Researcher: The target is an HPt domain-containing protein from Eggerthia catenaformis, perhaps one domain of it. Its sequence is: MNKYEQHGINYQEAMNRFFQDEDLYVSFLKKFPNDPSYNELIHALNKHDFVHAFEAAHKLKGVTGNLSLKTLYSNVCILVEELRCQNNTDYDRLMKPITSSYLKIIDFIHTL
The binder is a nanobody, and the starting design reads: EVQLVESGGGLVQAGGSLRLSCVASGILDDGTVLAWYRQPPGNERDWVATINEKRTAYADSVKGRFTVSRDNAKNTLYLQMNSLEPEDTATYYCWDGGENIWGQGTLVTVSS

Structure prediction before any mutation:
């Protein structure tokens, strides 16, 4: 298992989308820490602003899907559906795996 | 800031063709990676094609039927869709990978 798969990335999917060009893909990965969606999601949930939380979570789902960050993407998908349905649920519990996988991918990107 | 506007969607019979356009309101440089995605009704957004200045990549489901191209002088991304089938029914979105910006989408409906 290559280093990308070990860190929750669907590497073959990424290569299919990025011309089999690893350096190009890495250049886009390096932009991910600057994407504001995760921080916007945290701030919106802290304020109980669930409309803005849904918008931020949906943006985070989009960028993680486009970059083939499969682990973080899957965790965010669960949260997006709960917010879309306006379910009365424990969002702190759903955020634990999101925050864990987010920090893991950020740390991995910094090694590149 | 880049804004993206898709157009060219509509109703078409199976076997027919459509050409989608995506006009960018900002500056597109040579390194810009642009893509088409589609979201079938009730399903997740799927990758369709990616293009940069010299290279294109396609999802297996559209290879040989769809052609992505760009005209930098017009800041426009195109998707030529031929031999359309009902499973191509979706809202089609363009994506700017550098800014992580989506358009609002254009609906394509393929009738049998």
């Amino acid at each position: 298992m290559n280093k990308y798969e070990q860190h929750g990335i669907n590497y073959q999917e990424a290569m299919n989308r990025f011309f089999q060009d690893e350096d190009l893909y890495v250049s886009f990965l390096k932009k991910f820490p600057n994407d504001p969606s995760y921080n916007e999601l945290i701030h919106a949930l802290n304020k109980h602003d669930f409309v803005h939380a849904f918008e931020a979570a949906h943006k985070l789902k989009g960028v993680t899907g486009n970059l083939s960050l499969k682990t973080l993407y899957s965790n965010v998908c669960i949260l997006v559906e709960e917010l879309r349905c306006q379910n009365n649920t424990d969002y702190d519990r759903l955020m634990k795996p999101i925050t864990s996988s987010y920090l893991k991918i950020i740390d991995f990107i910094h090694t590149l | 800031e880049v804004q993206l506007v898709e157009s060219g969607g509509g109703l078409v019979q199976a076997g027919g063709s459509l050409r989608l356009s995506c006009v960018a309101s900002g500056i597109l440089d040579d390194g810009t990676v642009l893509a088409w995605y589609r979201q079938p009704p009730g399903n997740e957004r799927d990758w369709v094609a990616t293009i940069n200045e010299k290279r294109t990549a396609y999802a297996d489901s559209v290879k040989g039927r769809f052609t992505v191209s760009r005209d930098n002088a017009k800041n426009t991304l195109y998707l030529q869709m031929n031999s359309l089938e009902p499973e191509d029914t979706a809202t089609y979105y363009c994506w700017d990978g550098g800014e992580n910006i989506w358009g609002q989408g254009t609906l394509v409906t393929v009738s049998s």
Where does it sit on the target?

Modeller: Mostly on helices, with a few loop residues joining in. The target offers a greasy, aromatic patch (Phe18, Phe19, Leu24, Phe28, Val63, Leu67) bordered by charged and polar groups: Arg17, Lys31 and Lys61 are basic, Asp21 and Asp35 acidic, Asn66 neutral. Numbers simply count along each chain, so they don't follow an antibody scheme.

Researcher: And what holds the starting design there?

Modeller: In CDR1, Val33 lies against the target's Leu24 and Phe28. In CDR2, Thr50 hydrogen-bonds to the backbone of Arg17 and touches Phe19, which also meets Asn52, Arg55 and Ala57; Arg55 forms a salt bridge with Asp21 as well. In CDR3, Trp95 rests on Asn66, while Asn100 hydrogen-bonds to Asp35 and contacts Val63. From the framework, Tyr37 hydrogen-bonds to Asn66, Trp102 touches Asn66, Trp47 covers Arg17, and Glu44 pairs with Lys61 but sits near the like-charged Glu81. All of this, structures and binding effects alike, is computed, not measured, and may be mistaken.

Researcher: Start with CDR2. What does the Thr56Lys mutation do?

Modeller: Predicted affinity hardly moves, so the starting design remains the best design so far. Thr56 only grazes the target's Phe19, and Lys56 does the same. The added positive charge probably matters little because it gains no acidic partner.

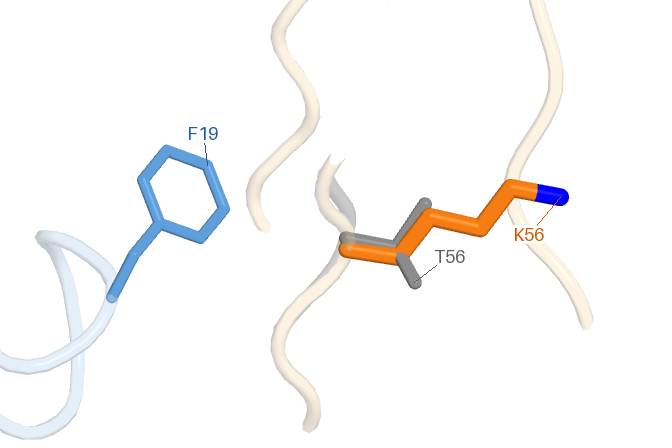
Close-up of Thr56Lys beside the target's Phe19, with the old side chain in gray, the new one in orange and the target in blue. These views use one predicted model apiece and draw its polar contacts as dashes; only those that persist from model to model count as bonds in the text.

Researcher: The next mutant carries two mutations, Thr32Ser in CDR1 and Asn52Asp in CDR2. How does it fare?

Modeller: It is predicted to bind better, and it becomes the best design so far. Residue 32 has no lasting contact with the target before or after. Residue 52 lies against Phe19 both as Asn and as Asp. The contacts therefore don't explain the gain, and with both mutations made together, neither can be given the credit.

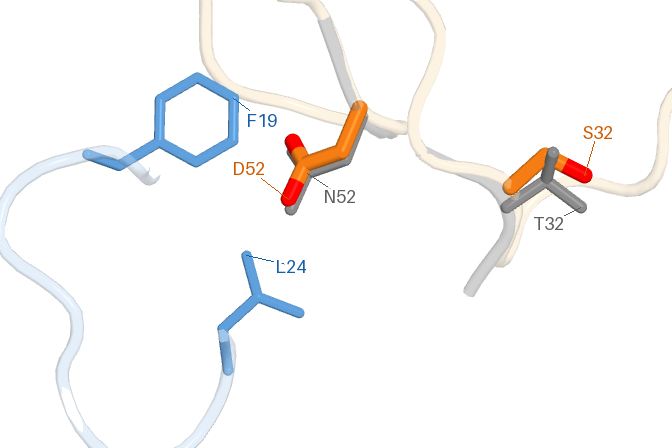
Close-up of Asn52Asp and Thr32Ser with the target's Phe19 and Leu24.

Researcher: Position 52 is close to Phe19 and Leu24. What if it turns greasy, with Asp52Leu?

Modeller: The modelled interaction gets much weaker, and the mutant is dropped. Leu52 keeps Phe19 and even adds Leu24, yet Thr50 next door loses its hydrogen bond to the backbone of Arg17. That lost bond may be part of the cost; the extra greasy contact evidently doesn't make up for it.

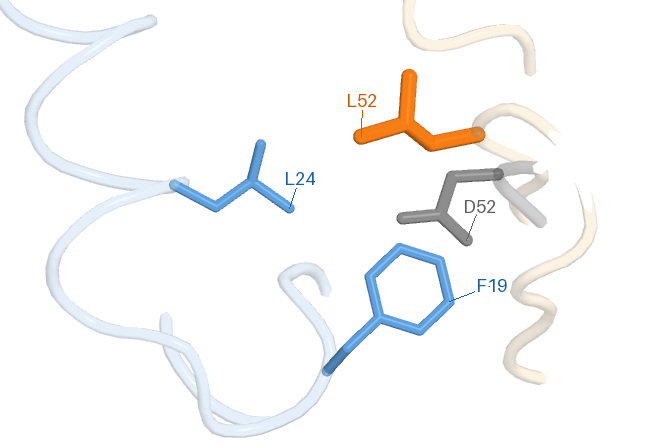
Close-up of Asp52Leu with the target's Phe19 and Leu24.

Researcher: Now CDR3. Gly97 has no side chain and just brushes Phe28. What does Gly97Ser do?

Modeller: There is no real change in predicted affinity, and the best design so far stands. Ser97 does settle against Phe28, but a small polar group probably gains little from an aromatic ring.

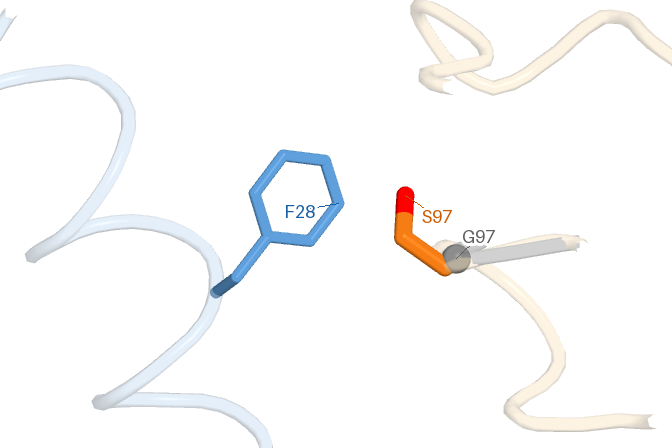
Close-up of Gly97Ser beside the target's Phe28.

Researcher: Arg55 touches Phe19 and pairs with Asp21. How does the Arg55Tyr mutant compare?

Modeller: It is predicted to bind far worse, so Arg55 stays. Tyrosine has no positive charge with which to replace the salt bridge to Asp21, a likely reason for the loss. The model can't place Tyr55 reliably, so its new contacts remain unknown.

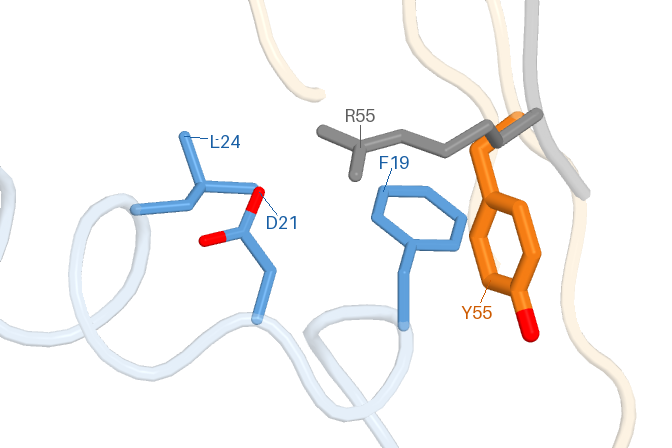
Close-up of Arg55Tyr, the mutant laid onto the earlier design's pose, with the target's Phe19, Asp21 and Leu24.

Researcher: Back in CDR3, Gly98 skims Phe28 and Lys31. What about Gly98Asn?

Modeller: This one is expected to enhance affinity, and Asn98 is carried forward in the new best design so far. The contacts give no clear reason: Asn98 skims the same two residues as lightly as glycine does.

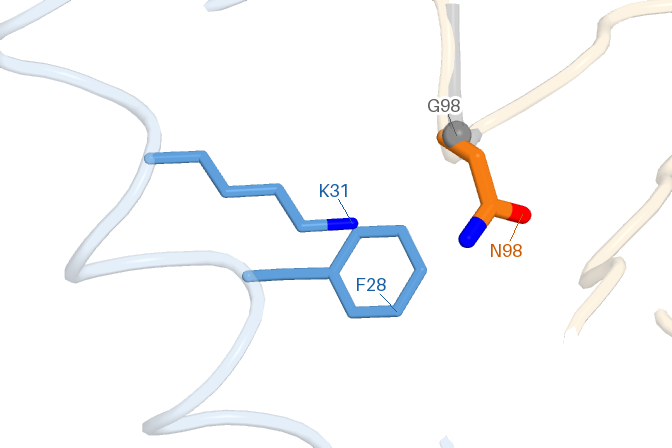
Close-up of Gly98Asn with the target's Phe28 and Lys31.

Researcher: Next is a double mutant, Val33Gly in CDR1 with Gly97Arg in CDR3. What happens?

Modeller: Predicted affinity is much lower, and neither mutation is kept. Val33 rests on Phe28 beforehand, and glycine has no side chain to do that job. Arg97 brings bulk and charge near a largely greasy patch. Either could hurt, but the two aren't separated, and neither new residue is placed with confidence.

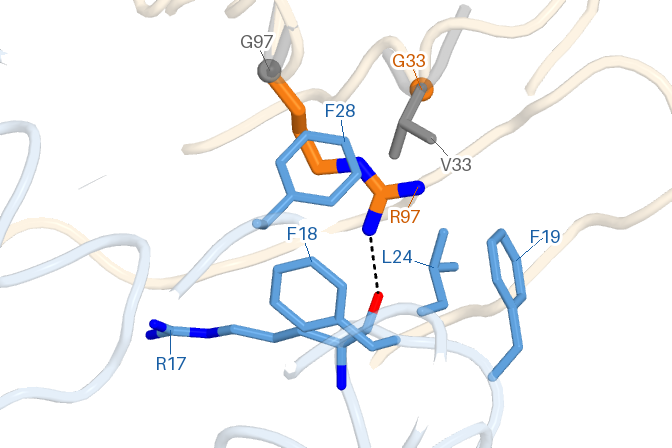
Close-up of Gly97Arg and Val33Gly with the target's Arg17, Phe18, Phe19, Leu24 and Phe28.

Researcher: Arg55Tyr comes up once more, this time with Asn98 in the background. Does the setting matter?

Modeller: Not visibly: the modelled interaction is again far weaker, and arginine is retained. The salt bridge to Asp21 is again what tyrosine cannot supply, and its position is still uncertain. Seeing the same large loss in two backgrounds strengthens the case for Arg55, though only within the predictions.

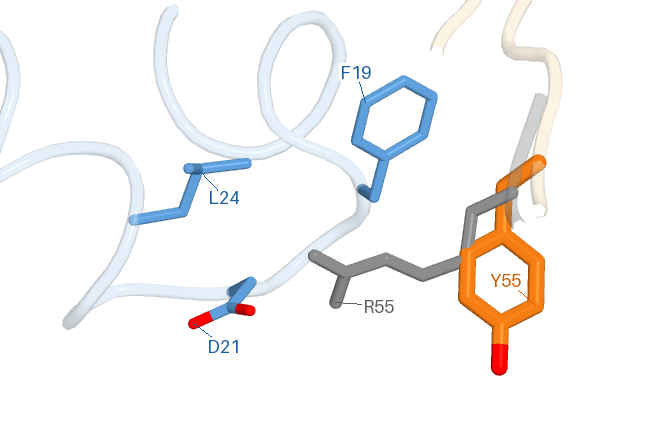
Close-up of Arg55Tyr in the Asn98 background with the target's Phe19, Asp21 and Leu24.

Researcher: Another pair: Asp52Ala in CDR2 and Asn100Thr in CDR3. What is the result?

Modeller: The pair is predicted to bind far worse, and the best design so far is unchanged. Ala52 still touches Phe19. Asn100 lies against Val63 beforehand, whereas Thr100 only skims Val63 and Asp35. Arg55 also loses its packing against Asp21, while Trp102 gains Gly62. Weaker contact from residue 100 may contribute, but the mutant can't say which mutation does the damage.

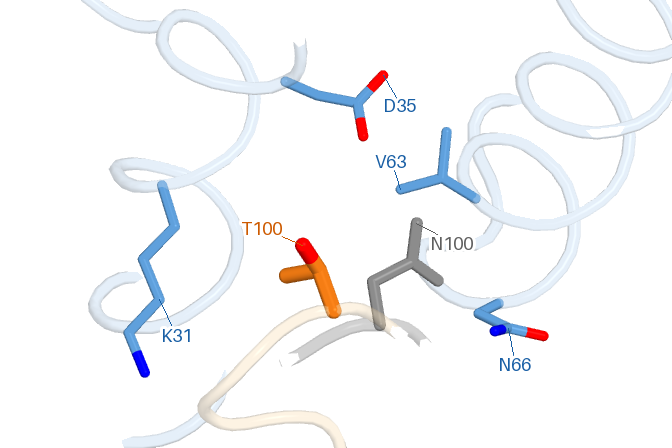
Close-up of Asn100Thr with the target's Lys31, Asp35, Val63 and Asn66.

Researcher: Would an aromatic ring suit position 98? Take Asn98Phe.

Modeller: It is expected to reduce affinity, so Asn98 remains. Phe98 leans on Lys31 and no longer reaches Phe28, even lightly. A greasy ring beside a charged lysine is probably a poor trade for a small polar side chain.

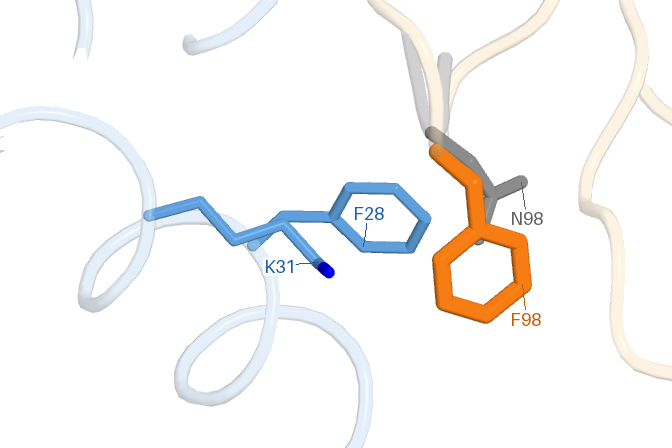
Close-up of Asn98Phe with the target's Phe28 and Lys31.

Researcher: Thr50 is small and sits near several large residues. What does Thr50Trp do?

Modeller: The modelled interaction becomes far weaker, and the mutation is not kept. Trp50 spreads over Arg17, Phe18 and Phe19, more surface than threonine covers, but the hydrogen bond to the backbone of Arg17 is gone. Losing that bond, or fitting in such a bulky group, plausibly outweighs the added contact.

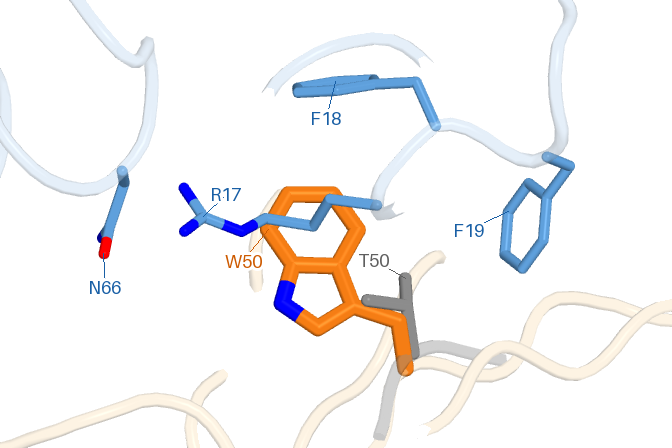
Close-up of Thr50Trp with the target's Arg17, Phe18, Phe19 and Asn66.

Researcher: In CDR1, how about a slightly larger greasy residue, Val33Leu?

Modeller: Predicted affinity stays about level, and valine is kept. Leu33 holds Phe28 and adds Phe18 and Phe19, and Asn98 now rests on Phe28 too. Since both side chains are greasy, the site seems to accept either; why the extra contacts bring no gain isn't clear.

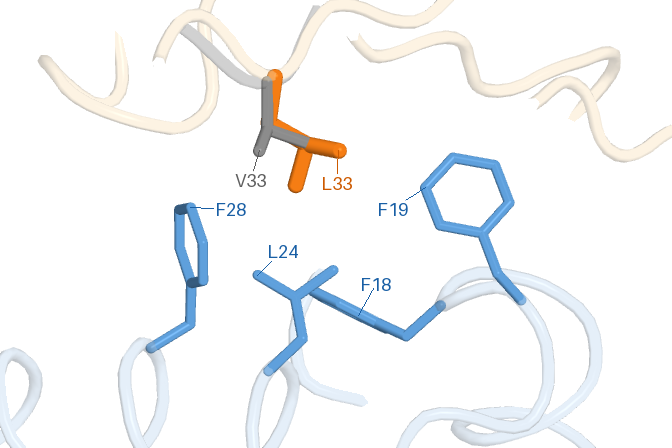
Close-up of Val33Leu with the target's Phe18, Phe19, Leu24 and Phe28.

Researcher: Position 97 again, now with a large aromatic: Gly97Phe?

Modeller: Here the mutant is predicted to bind far better, and it takes over as the best design so far. Where glycine merely brushes Phe28, Phe97 lies against Phe18, Phe28, Asn66 and Leu67. Trp95 also picks up Val63, and Asn98 settles on Phe28. A big greasy ring likely suits this mostly greasy surface.

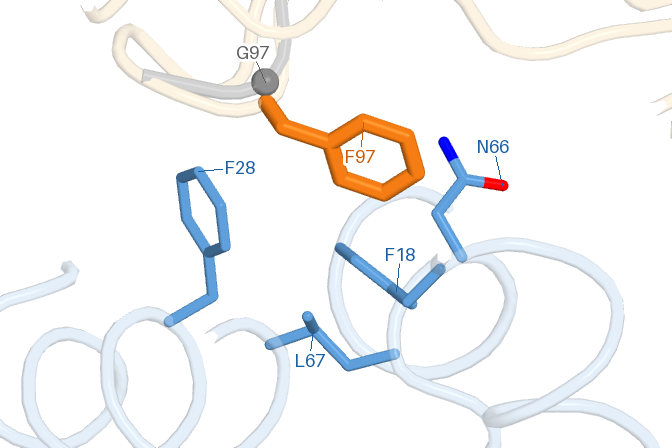
Close-up of Gly97Phe with the target's Phe18, Phe28, Asn66 and Leu67.

Researcher: With Phe97 in place, what does Thr56Val do?

Modeller: Its effect on predicted affinity is negligible, and Thr56 stays. Valine grazes Phe19 just as threonine does, so there is little contact for the change in polarity to act on.

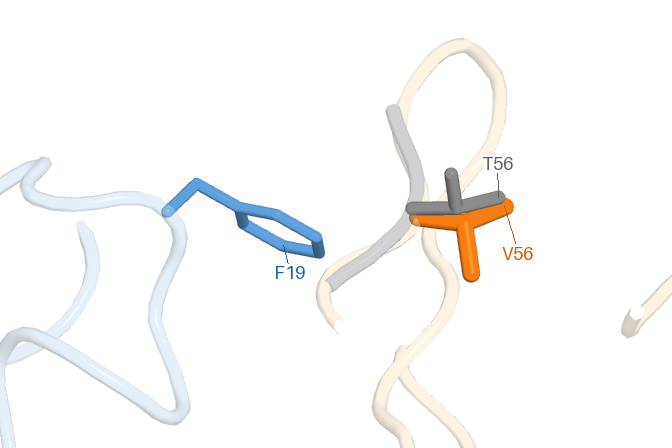
Close-up of Thr56Val beside the target's Phe19.

Researcher: And Asp52Gln, which removes the negative charge but stays polar?

Modeller: The modelled interaction is about as strong as before, so Asp52 is left in place. Both side chains lie against Phe19. The charge itself seems dispensable here, while a polar group is tolerated.

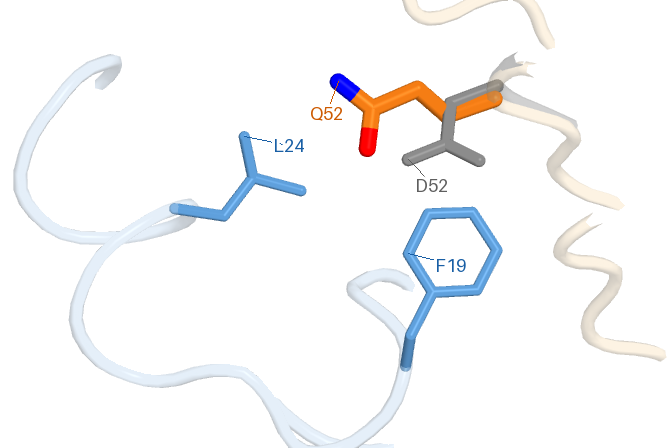
Close-up of Asp52Gln with the target's Phe19 and Leu24.

Researcher: What about its neighbour, in Ile51Leu?

Modeller: No meaningful shift in predicted affinity, and isoleucine is kept. The two are similar in size and equally greasy, and each makes only slight contact with Phe19.

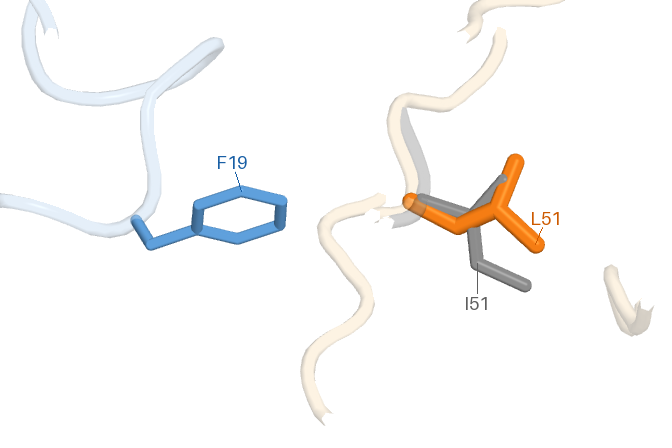
Close-up of Ile51Leu beside the target's Phe19.

Researcher: One more double mutant: Thr50Asp in CDR2 with Asn98Met in CDR3?

Modeller: It is predicted to bind much worse, and neither mutation is adopted. Thr50 starts with its hydrogen bond to the Arg17 backbone and its contact with Phe19; Asn98 starts against Phe28. Neither replacement is placed reliably, so the contacts can't show what fails or which mutation is to blame.

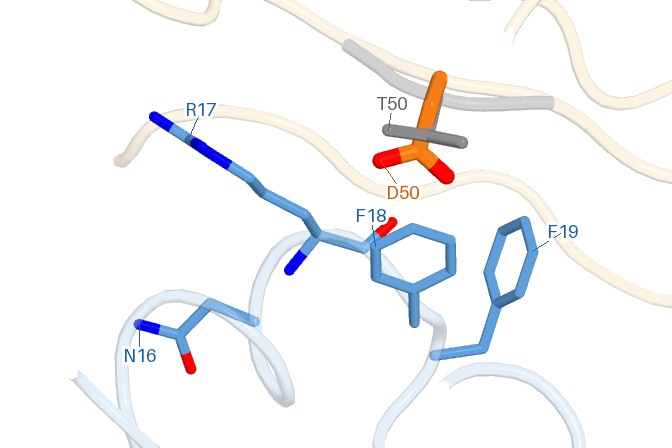
Close-up of Thr50Asp, the mutant laid onto the earlier design's pose, with the target's Asn16, Arg17, Phe18 and Phe19.

Researcher: So which design finishes on top?

Modeller: The one carrying Thr32Ser, Asn52Asp, Gly98Asn and Gly97Phe. It is predicted to bind far better than the starting design, and its interface is modelled with confidence. Its sequence is: EVQLVESGGGLVQAGGSLRLSCVASGILDDGSVLAWYRQPPGNERDWVATIDEKRTAYADSVKGRFTVSRDNAKNTLYLQMNSLEPEDTATYYCWDFNENIWGQGTLVTVSS

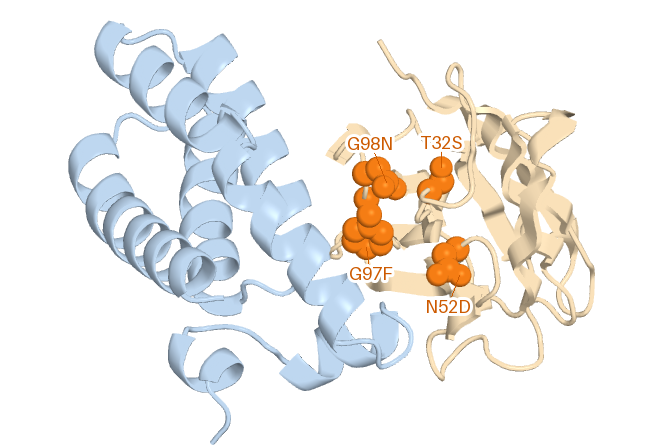
The whole final complex, target in pale blue and binder in pale orange, with the side chains that differ from the start as orange spheres.

Researcher: What does this target want from a binder?

Modeller: The predictions favor a large aromatic at position 97, facing Phe18, Phe28 and Leu67; serine there adds nothing noticeable. They favor a positive charge at 55 to meet Asp21, and tyrosine is a costly swap. At 50, small, polar threonine, bonded to the Arg17 backbone, looks best: tryptophan is strongly disfavored, and aspartate fails in company with another mutation.

Researcher: And the remaining positions?

Modeller: Position 33 accepts valine or leucine against Phe28; glycine is doubtful, having been tested only alongside Gly97Arg. Position 52 wants a polar side chain, with aspartate and glutamine about equal and leucine to be avoided. At 98, asparagine is preferred over glycine and phenylalanine, for reasons the contacts leave open. Asn100, near Asp35 and Val63, seems worth keeping, though its one replacement came with Asp52Ala. Positions 51 and 56 touch the target so lightly that the swaps tried there change little. The broad lesson is that extra contact helps in the predictions when it suits the surface and leaves key polar links intact; more contact alone isn't enough.